# Side chains at the interface of a minibinder and a MaoC-like protein

An arginine projects from a loop of the target, a MaoC-like domain-containing protein from Rhodococcus, offering both a charged tip and a long hydrocarbon stem. Beside it lies a surface of strands, with a helix nearby.

Target sequence: MIPVYGRDLRIGDRFGLGSHAVTETEIIDFATTWDPQTFHTDRHAAAEGYFGGIIASGIHTLGIFQRLATVRHFTHWRIIAGRGVRELRFVRPVRPGDILTGFFVIENIRAARGTGDVITLEGTLVNQTRDTVFIMRTDIQVHHRPSDAHCDVLSKSGNCHDPSNAGASGP

The starting minibinder, 68 residues long: MIEVEVYDNEDDIAIRINGALIYLSKDGLKYFPPKDGPFSKEELKLAFKIAFKIIDEWKKRNPKFKLR

The predicted pose of the binder on its target:
Amino acid sequence: MIPVYGRDLRIGDRFGLGSHAVTETEIIDFATTWDPQTFHTDRHAAAEGYFGGIIASGIHTLGIFQRLATVRHFTHWRIIAGRGVRELRFVRPVRPGDILTGFFVIENIRAARGTGDVITLEGTLVNQTRDTVFIMRTDIQVHHRPSDAHCDVLSKSGNCHDPSNAGASGP
Amino acid sequence: MIEVEVYDNEDDIAIRINGALIYLSKDGLKYFPPKDGPFSKEELKLAFKIAFKIIDEWKKRNPKFKLR
């Protein structure tokens, strides 16, 4: 597993996610603890209400996106911290039986003070009929590679050409 | 023109073919037709032929996968 640092990323890079099959049991279990609205927890009330059946909490859908992104990608990114959520949209209801798939795209990269870059990414989940259900734009801070930091400390001019790192960056 | 997208995990796989989704998990196979309307009989046969070839290769990479 090759670690990913802030300078390994490019604006426009697209990262595909795995899939997640949403069950009624997980919807009710999550919402009973974290968002106990009756249209998330009570089949009868939900069937009679605006949505016509149980739907997932939006916060649960956010958790699904975060899990898929983390398991497939973020576990080997050198993440410092989440910096905030710029936008969170629950575009369509998520229902029992939905199969969620998705991706995220690097929208922006800016230098942060210190040893990393702030990455803005836009994540999207779609359901089994390719309808968008969820969009998130969020900022995370990702470390610079240690050799990059070493070069910066050793050079007052800010120029850093280290021949030992010539092949360290991949596509 | 056939567009194919694969969304695989250790325990399941979703394959999108021209808008339809074919999903395999421990609970079996599910099929979700395209939004614009169902495949013709010939399109359906082709989609499942493609999907099963992809699933067979995925099973080789995921030998712990078992149907319930």
């Amino acid at each position: 597993m090759i670690p990913v640092y802030g300078r390994d990323l490019r604006i426009g890079d697209r990262f595909g996610l795995g899939s997640h099959a949403v069950t009624e049991t997980e919807i009710i279990d999550f919402a009973t603890t974290w968002d106990p609205q009756t249209f998330h927890t009570d089949r009868h009330a939900a069937a009679e209400g605006y949505f016509g059946g149980i739907i997932a909490s939006g916060i649960h859908t956010l958790g699904i996106f975060q899990r898929l992104a983390t398991v497939r990608h973020f576990t080997h990114w050198r993440i410092i911290a989440g910096r905030g959520v710029r936008e969170l949209r629950f575009v369509r209801p998520v229902r029992p039986g939905d199969i969620l798939t998705g991706f995220f795209v690097i929208e922006n990269i800016r230098a942060a003070r210190g040893t990393g870059d702030v990455i803005t990414l836009e994540g999207t989940l779609v359901n089994q009929t390719r309808d968008t259900v969820f969009i998130m734009r969020t900022d995370i801070q990702v470390h610079h590679r240690p050799s990059d930091a070493h070069c910066d400390v050793l050079s007052k001019s800010g120029n850093c050409h280290d021949p030992s790192n010539a092949g360290a960056s991949g596509p | 023109m056939i567009e194919v997208e694969v969304y695989d995990n250790e325990d399941d796989i979703a394959i999108r073919i021209n808008g339809a989704l074919i999903y395999l998990s421990k609970d079996g196979l599910k099929y979700f037709p395209p939004k614009d309307g169902p495949f013709s009989k010939e399109e359906l046969k082709l989609a499942f032929k493609i999907a099963f070839k992809i699933i067979d290769e995925w099973k080789k990479r995921n030998p712990k996968f078992k149907l319930r």

All structures and binding effects described here are predicted by computation, and none is an experimental result. Every substitution is in the binder, and each trial is compared with the baseline, the best design up to that point.

## Trial 1

Problem: What do D8Q, N9T and Y23L do together?

Solution: The variant scores far below the baseline. In the baseline's first strand, D8 forms a salt bridge with target R72 and N9 hydrogen-bonds to target S19. In its third, Y23 rests against target A21 and I99. The variant cannot be placed reliably, and any of the substitutions could be responsible.

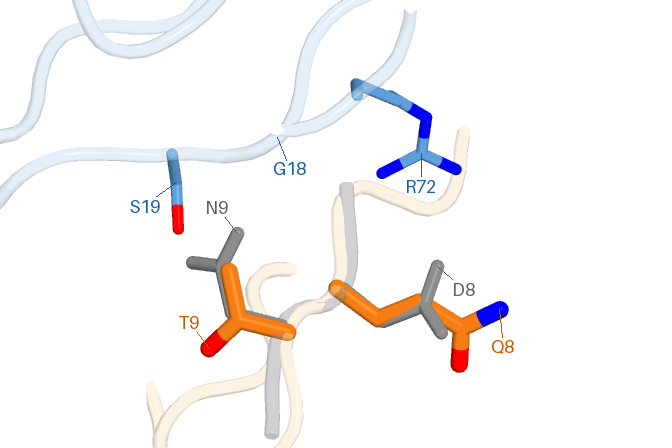
N9T and D8Q are laid onto the earlier pose, with old side chains gray, new ones orange, and target G18, S19 and R72 blue. These views use one predicted model apiece and draw its polar contacts as dashes; the discussion ignores those that don't recur across predictions.

## Trial 2

Problem: How does A14G, in the second strand, fare?

Solution: It scores far below the baseline. Binder A14 only grazes target S19, I99 and T101, so contacts hardly explain the drop, and the variant's position is uncertain. Glycine's flexibility may destabilize the strand.

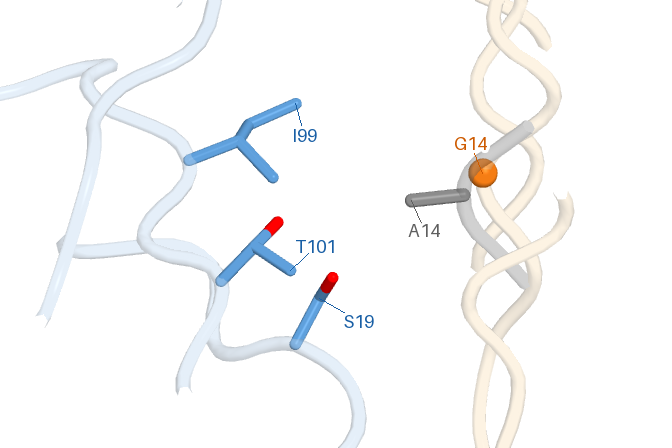
A14G appears beside target S19, I99 and T101.

## Trial 3

Problem: What follows from E3D, N9D and K64N?

Solution: Together they score below the baseline, with no dependable pose. In the binder's loops, E3 just brushes target R130 and K64 has no lasting partner. That makes the loss of binder N9, bonded to target S19, the likeliest cause.

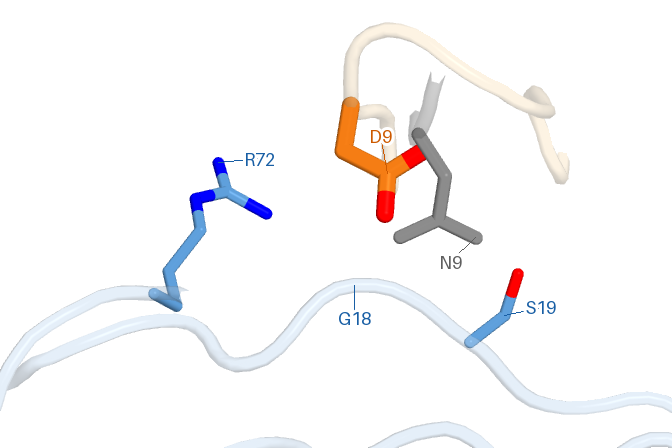
N9D is shown with target G18, S19 and R72.

## Trial 4

Problem: How do D8E, N9D and R16W compare with the baseline?

Solution: They score below it. Binder R16, in the second strand, hydrogen-bonds to target T101 and the backbone of N127 and Q128, while lying against the similarly charged target R130. With the pose unresolved and two other interface residues altered, tryptophan's own effect is unknown.

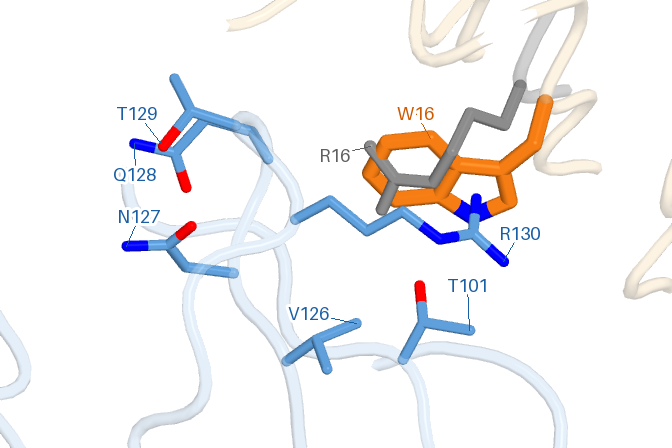
R16W faces target T101 and V126 through R130.

## Trial 5

Problem: What does N9D do alone?

Solution: It scores below the baseline and leaves the binding mode unclear. Asparagine can donate a hydrogen bond to the backbone of target S19, whereas aspartate cannot. Adding a charge while leaving that bond unreplaced plausibly explains the decline.

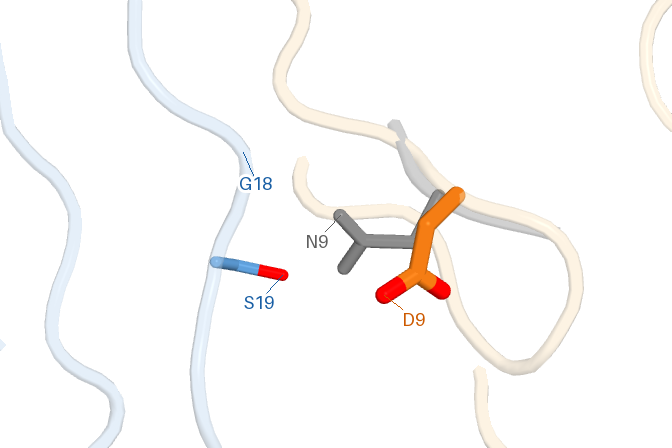
N9D is drawn next to target G18 and S19.

## Trial 6

Problem: What happens with R16L and K35I?

Solution: The pair scores far below the baseline. Leucine cannot make the side-chain hydrogen bonds of binder R16, and isoleucine cannot keep the salt bridge from the binder's loop residue K35 to target D131. No trustworthy pose emerges, and the two effects cannot be separated.

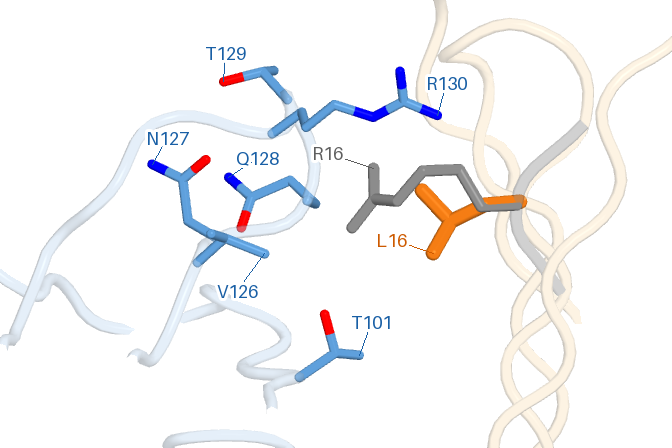
R16L is overlaid on the earlier pose near target T101, Q128 and R130.

## Trial 7

Problem: How does R16L fare alongside D8Y and P33S?

Solution: This set scores far below the baseline, without a settled pose. It removes both the bonding groups of binder R16 and the charge that pairs with target R72. Binder P33 only skims target T129, though proline may help shape its loop.

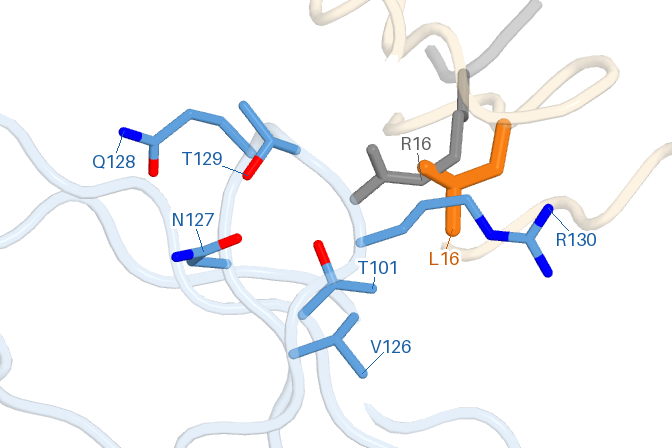
R16L appears with target T101 and V126 through R130.

## Trial 8

Problem: What is the effect of E5W, R16M and L21Q?

Solution: The design scores far below the baseline. Besides replacing binder R16, it gives up the salt bridge from binder E5 to target R130 and puts a polar group where binder L21 leans on target I99 and Q128. Each could matter, but the new contacts are too uncertain to read.

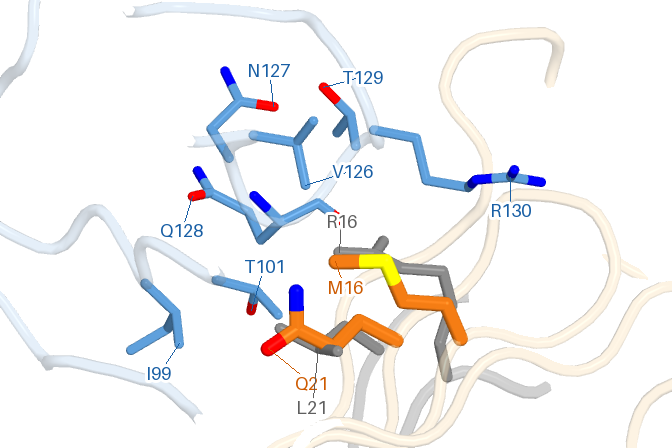
R16M and L21Q are shown among target I99, T101, Q128 and R130.

## Trial 9

Problem: What do N9L and D12N do as a pair?

Solution: They score above the baseline and are carried forward. Binder L9 gives up hydrogen bonding to target S19 and nestles against target G18 and R72. In the second strand, where D12 made only glancing contact, N12 bonds to the backbone of target S19. The donor role thus seems to move between positions, though neither substitution is isolated.

Elsewhere, binder Y7 trades its backbone bond to target S19 for contacts with target R14 and G16. Binder D8 loses its salt bridge, and binder R16 its bond to target T101.

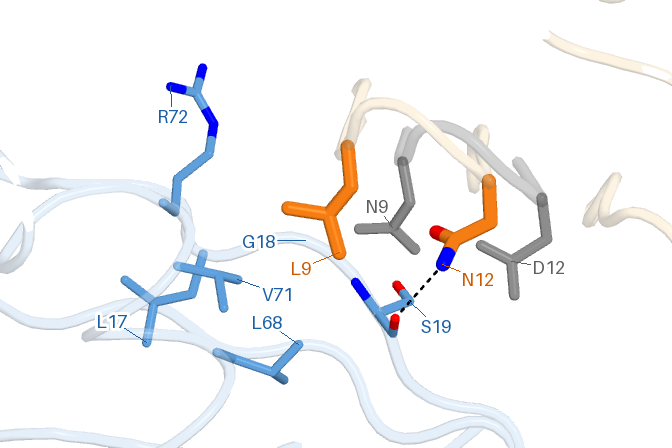
N9L and D12N are drawn with target L17, G18, S19 and R72.

## Trial 10

Problem: Where do E5Q, Y7V and L9M leave the design?

Solution: It scores far below the baseline and cannot be positioned with confidence. Binder Y7 hydrogen-bonds to target R14 and covers target G16, G18 and T101, a reach that valine lacks. E5Q removes the charge facing target R130, while L9M alters the side chain beside target G18 and R72. The cost may be shared.

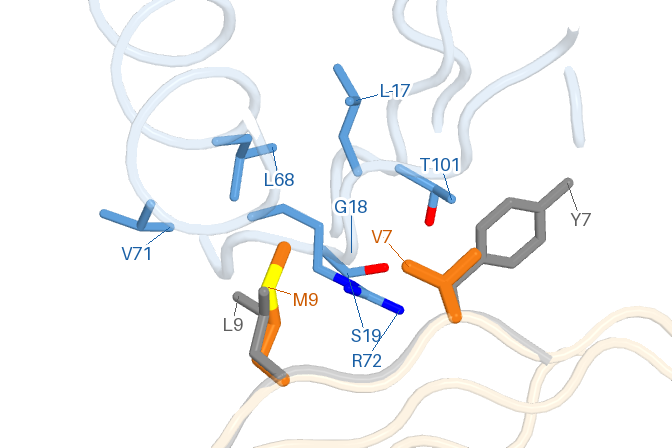
Y7V and L9M are superimposed on the earlier pose by target G18, R72 and T101.

## Trial 11

Problem: What does R16F do by itself?

Solution: It scores far above the baseline and is kept. Arginine's bonds to the backbone of target N127 and Q128 give way to a ring lying against target T101 and R130. Phenylalanine probably relieves repulsion between positive charges while offering a flat face to the target arginine. Binder Y7 also reaches target F103, and binder D8 regains its salt bridge.

Tryptophan, leucine and methionine also remove the charge, but their trials include other substitutions, so they cannot be compared directly with phenylalanine.

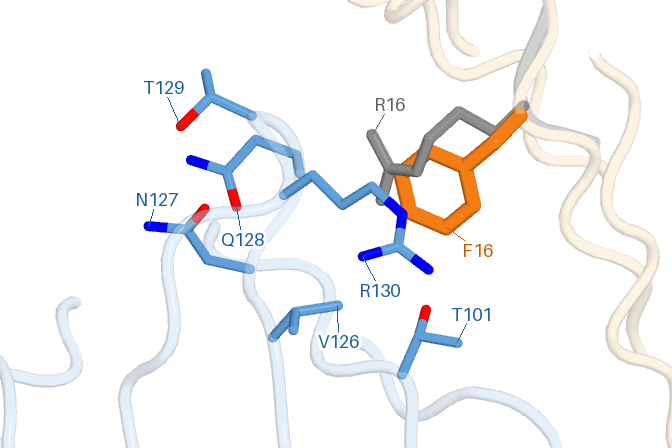
R16F is seen against target T101, N127, Q128 and R130.

## Trial 12

Problem: How do L9N, L21F and K66R fare?

Solution: The combination scores above the baseline and replaces it. Binder L9 touches target G18, V71 and R72, whereas the restored N9 keeps the G18 contact and bonds to the backbone of target L17. Binder F21 meets target I99 and Q128, as leucine does, and position 66 has no steady partner either way.

Binder F16 extends to target V126 and Q128, while binder Y7 and Y23 shed some packing. The new bond or the larger ring may account for the gain.

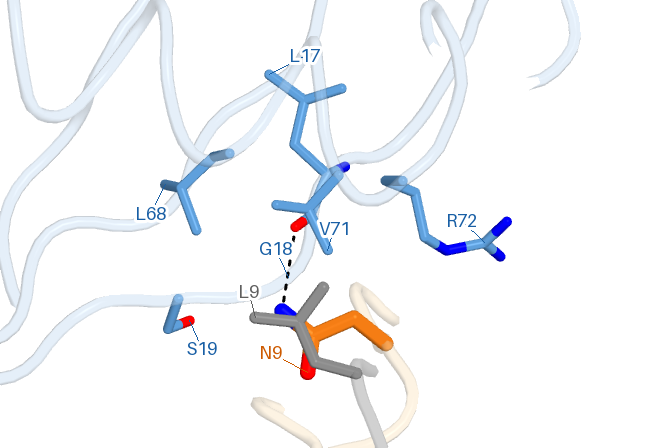
L9N appears near target L17, G18, V71 and R72.

## Trial 13

Problem: What results from D8E with K35E?

Solution: The variant scores far below the baseline, and its placement is unreliable. K35E turns the partner of target D131 negative, probably replacing attraction with repulsion. D8E keeps its charge, but the extra length may fit target R72 poorly.

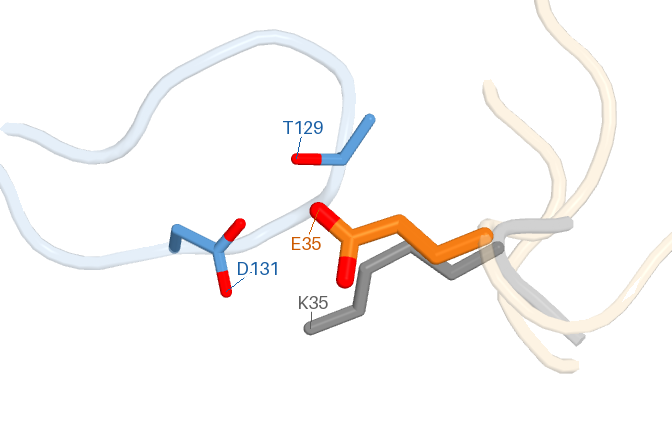
K35E is laid onto the earlier pose beside target T129 and D131.

## Trial 14

Problem: How does the design respond to E5I and F16E?

Solution: It scores far below the baseline. Binder position 5 loses its salt bridge to target R130 and merely grazes target R14. Binder E16 hardly reaches target R130, where the ring covers it along with T101, V126 and Q128. Binder F21 also shifts off target I99. An acid at position 16 apparently cannot make up for the lost packing and ion pair.

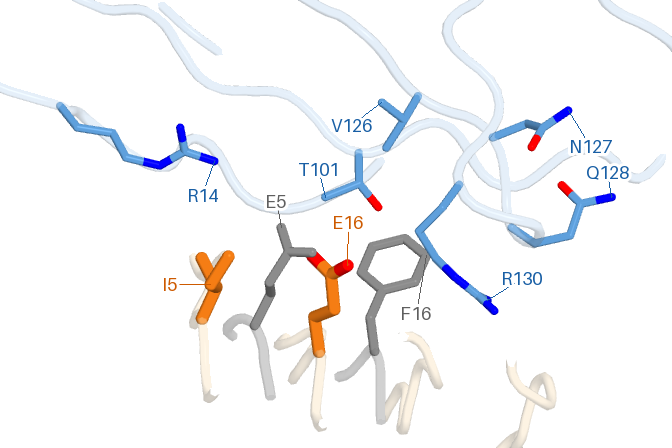
F16E and E5I are shown with target R14, T101, V126 and R130.

## Trial 15

Problem: What does E5V do alone?

Solution: It scores below the baseline. Valine still touches target R130 but cannot form glutamate's salt bridge. Since valine generally suits strands, the missing charge is the likely cause.

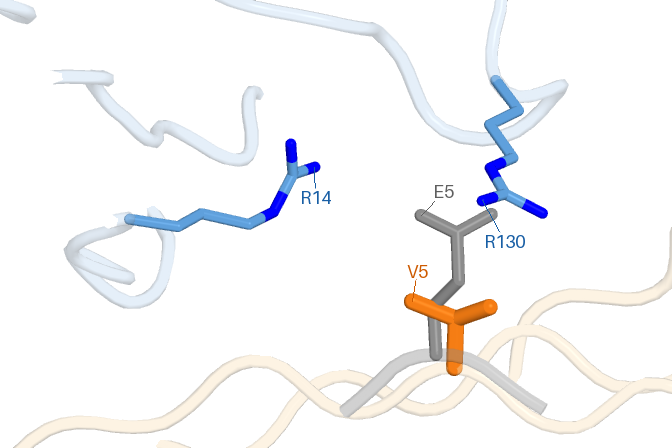
E5V is drawn with target R14 and R130.

## Trial 16

Problem: How does N12H compare with the baseline?

Solution: Histidine scores below it. The hydrogen bond to the backbone of target S19 survives, and the ring adds contact with target G18. However, binder N9 loses its hold on target L17 and G18, which suggests that the bulkier residue displaces its neighbor.

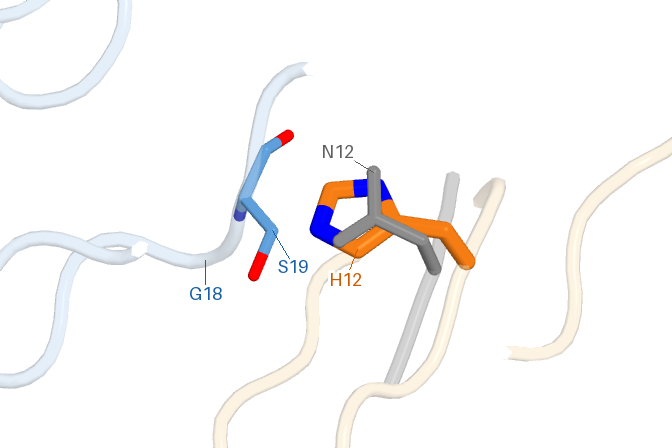
N12H sits beside target G18 and S19.

## What this target wants

The best design overall comes from trial 12. It carries D12N, R16F, L21F and K66R, scores far above the start, and has a confidently predicted interface.

Final sequence: MIEVEVYDNEDNIAIFINGAFIYLSKDGLKYFPPKDGPFSKEELKLAFKIAFKIIDEWKKRNPKFRLR

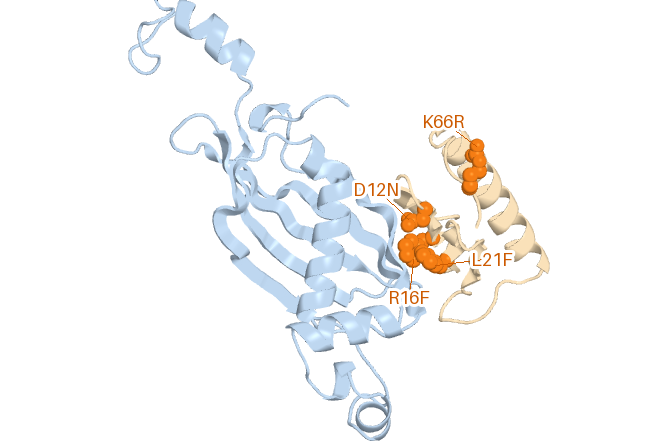
The whole final complex shows the target in pale blue and the binder in pale orange, with side chains that differ from the start as orange spheres.

The predictions most clearly favor phenylalanine at binder position 16, against target T101, V126, Q128 and R130. Other aromatic residues accompany it, although none is tested alone: binder Y7 meets target R14, T101 and F103, while binder F21, Y23 and F32 gather around target I99.

Around these rings, the predictions favor complementary charges, pairing binder E5, D8 and K35 with target R130, R72 and D131, respectively. Only the first pairing is probed by a single substitution. Compact, neutral donors suit the target's exposed backbone, with binder N9 and N12 bonding to target L17 and S19.

For predicted binding, the single substitutions argue against glycine at binder position 14, aspartate at 9, histidine at 12 and valine at 5. Charged side chains at 16 also look unfavorable, as, less certainly, do a small residue at 7 and an acid at 35.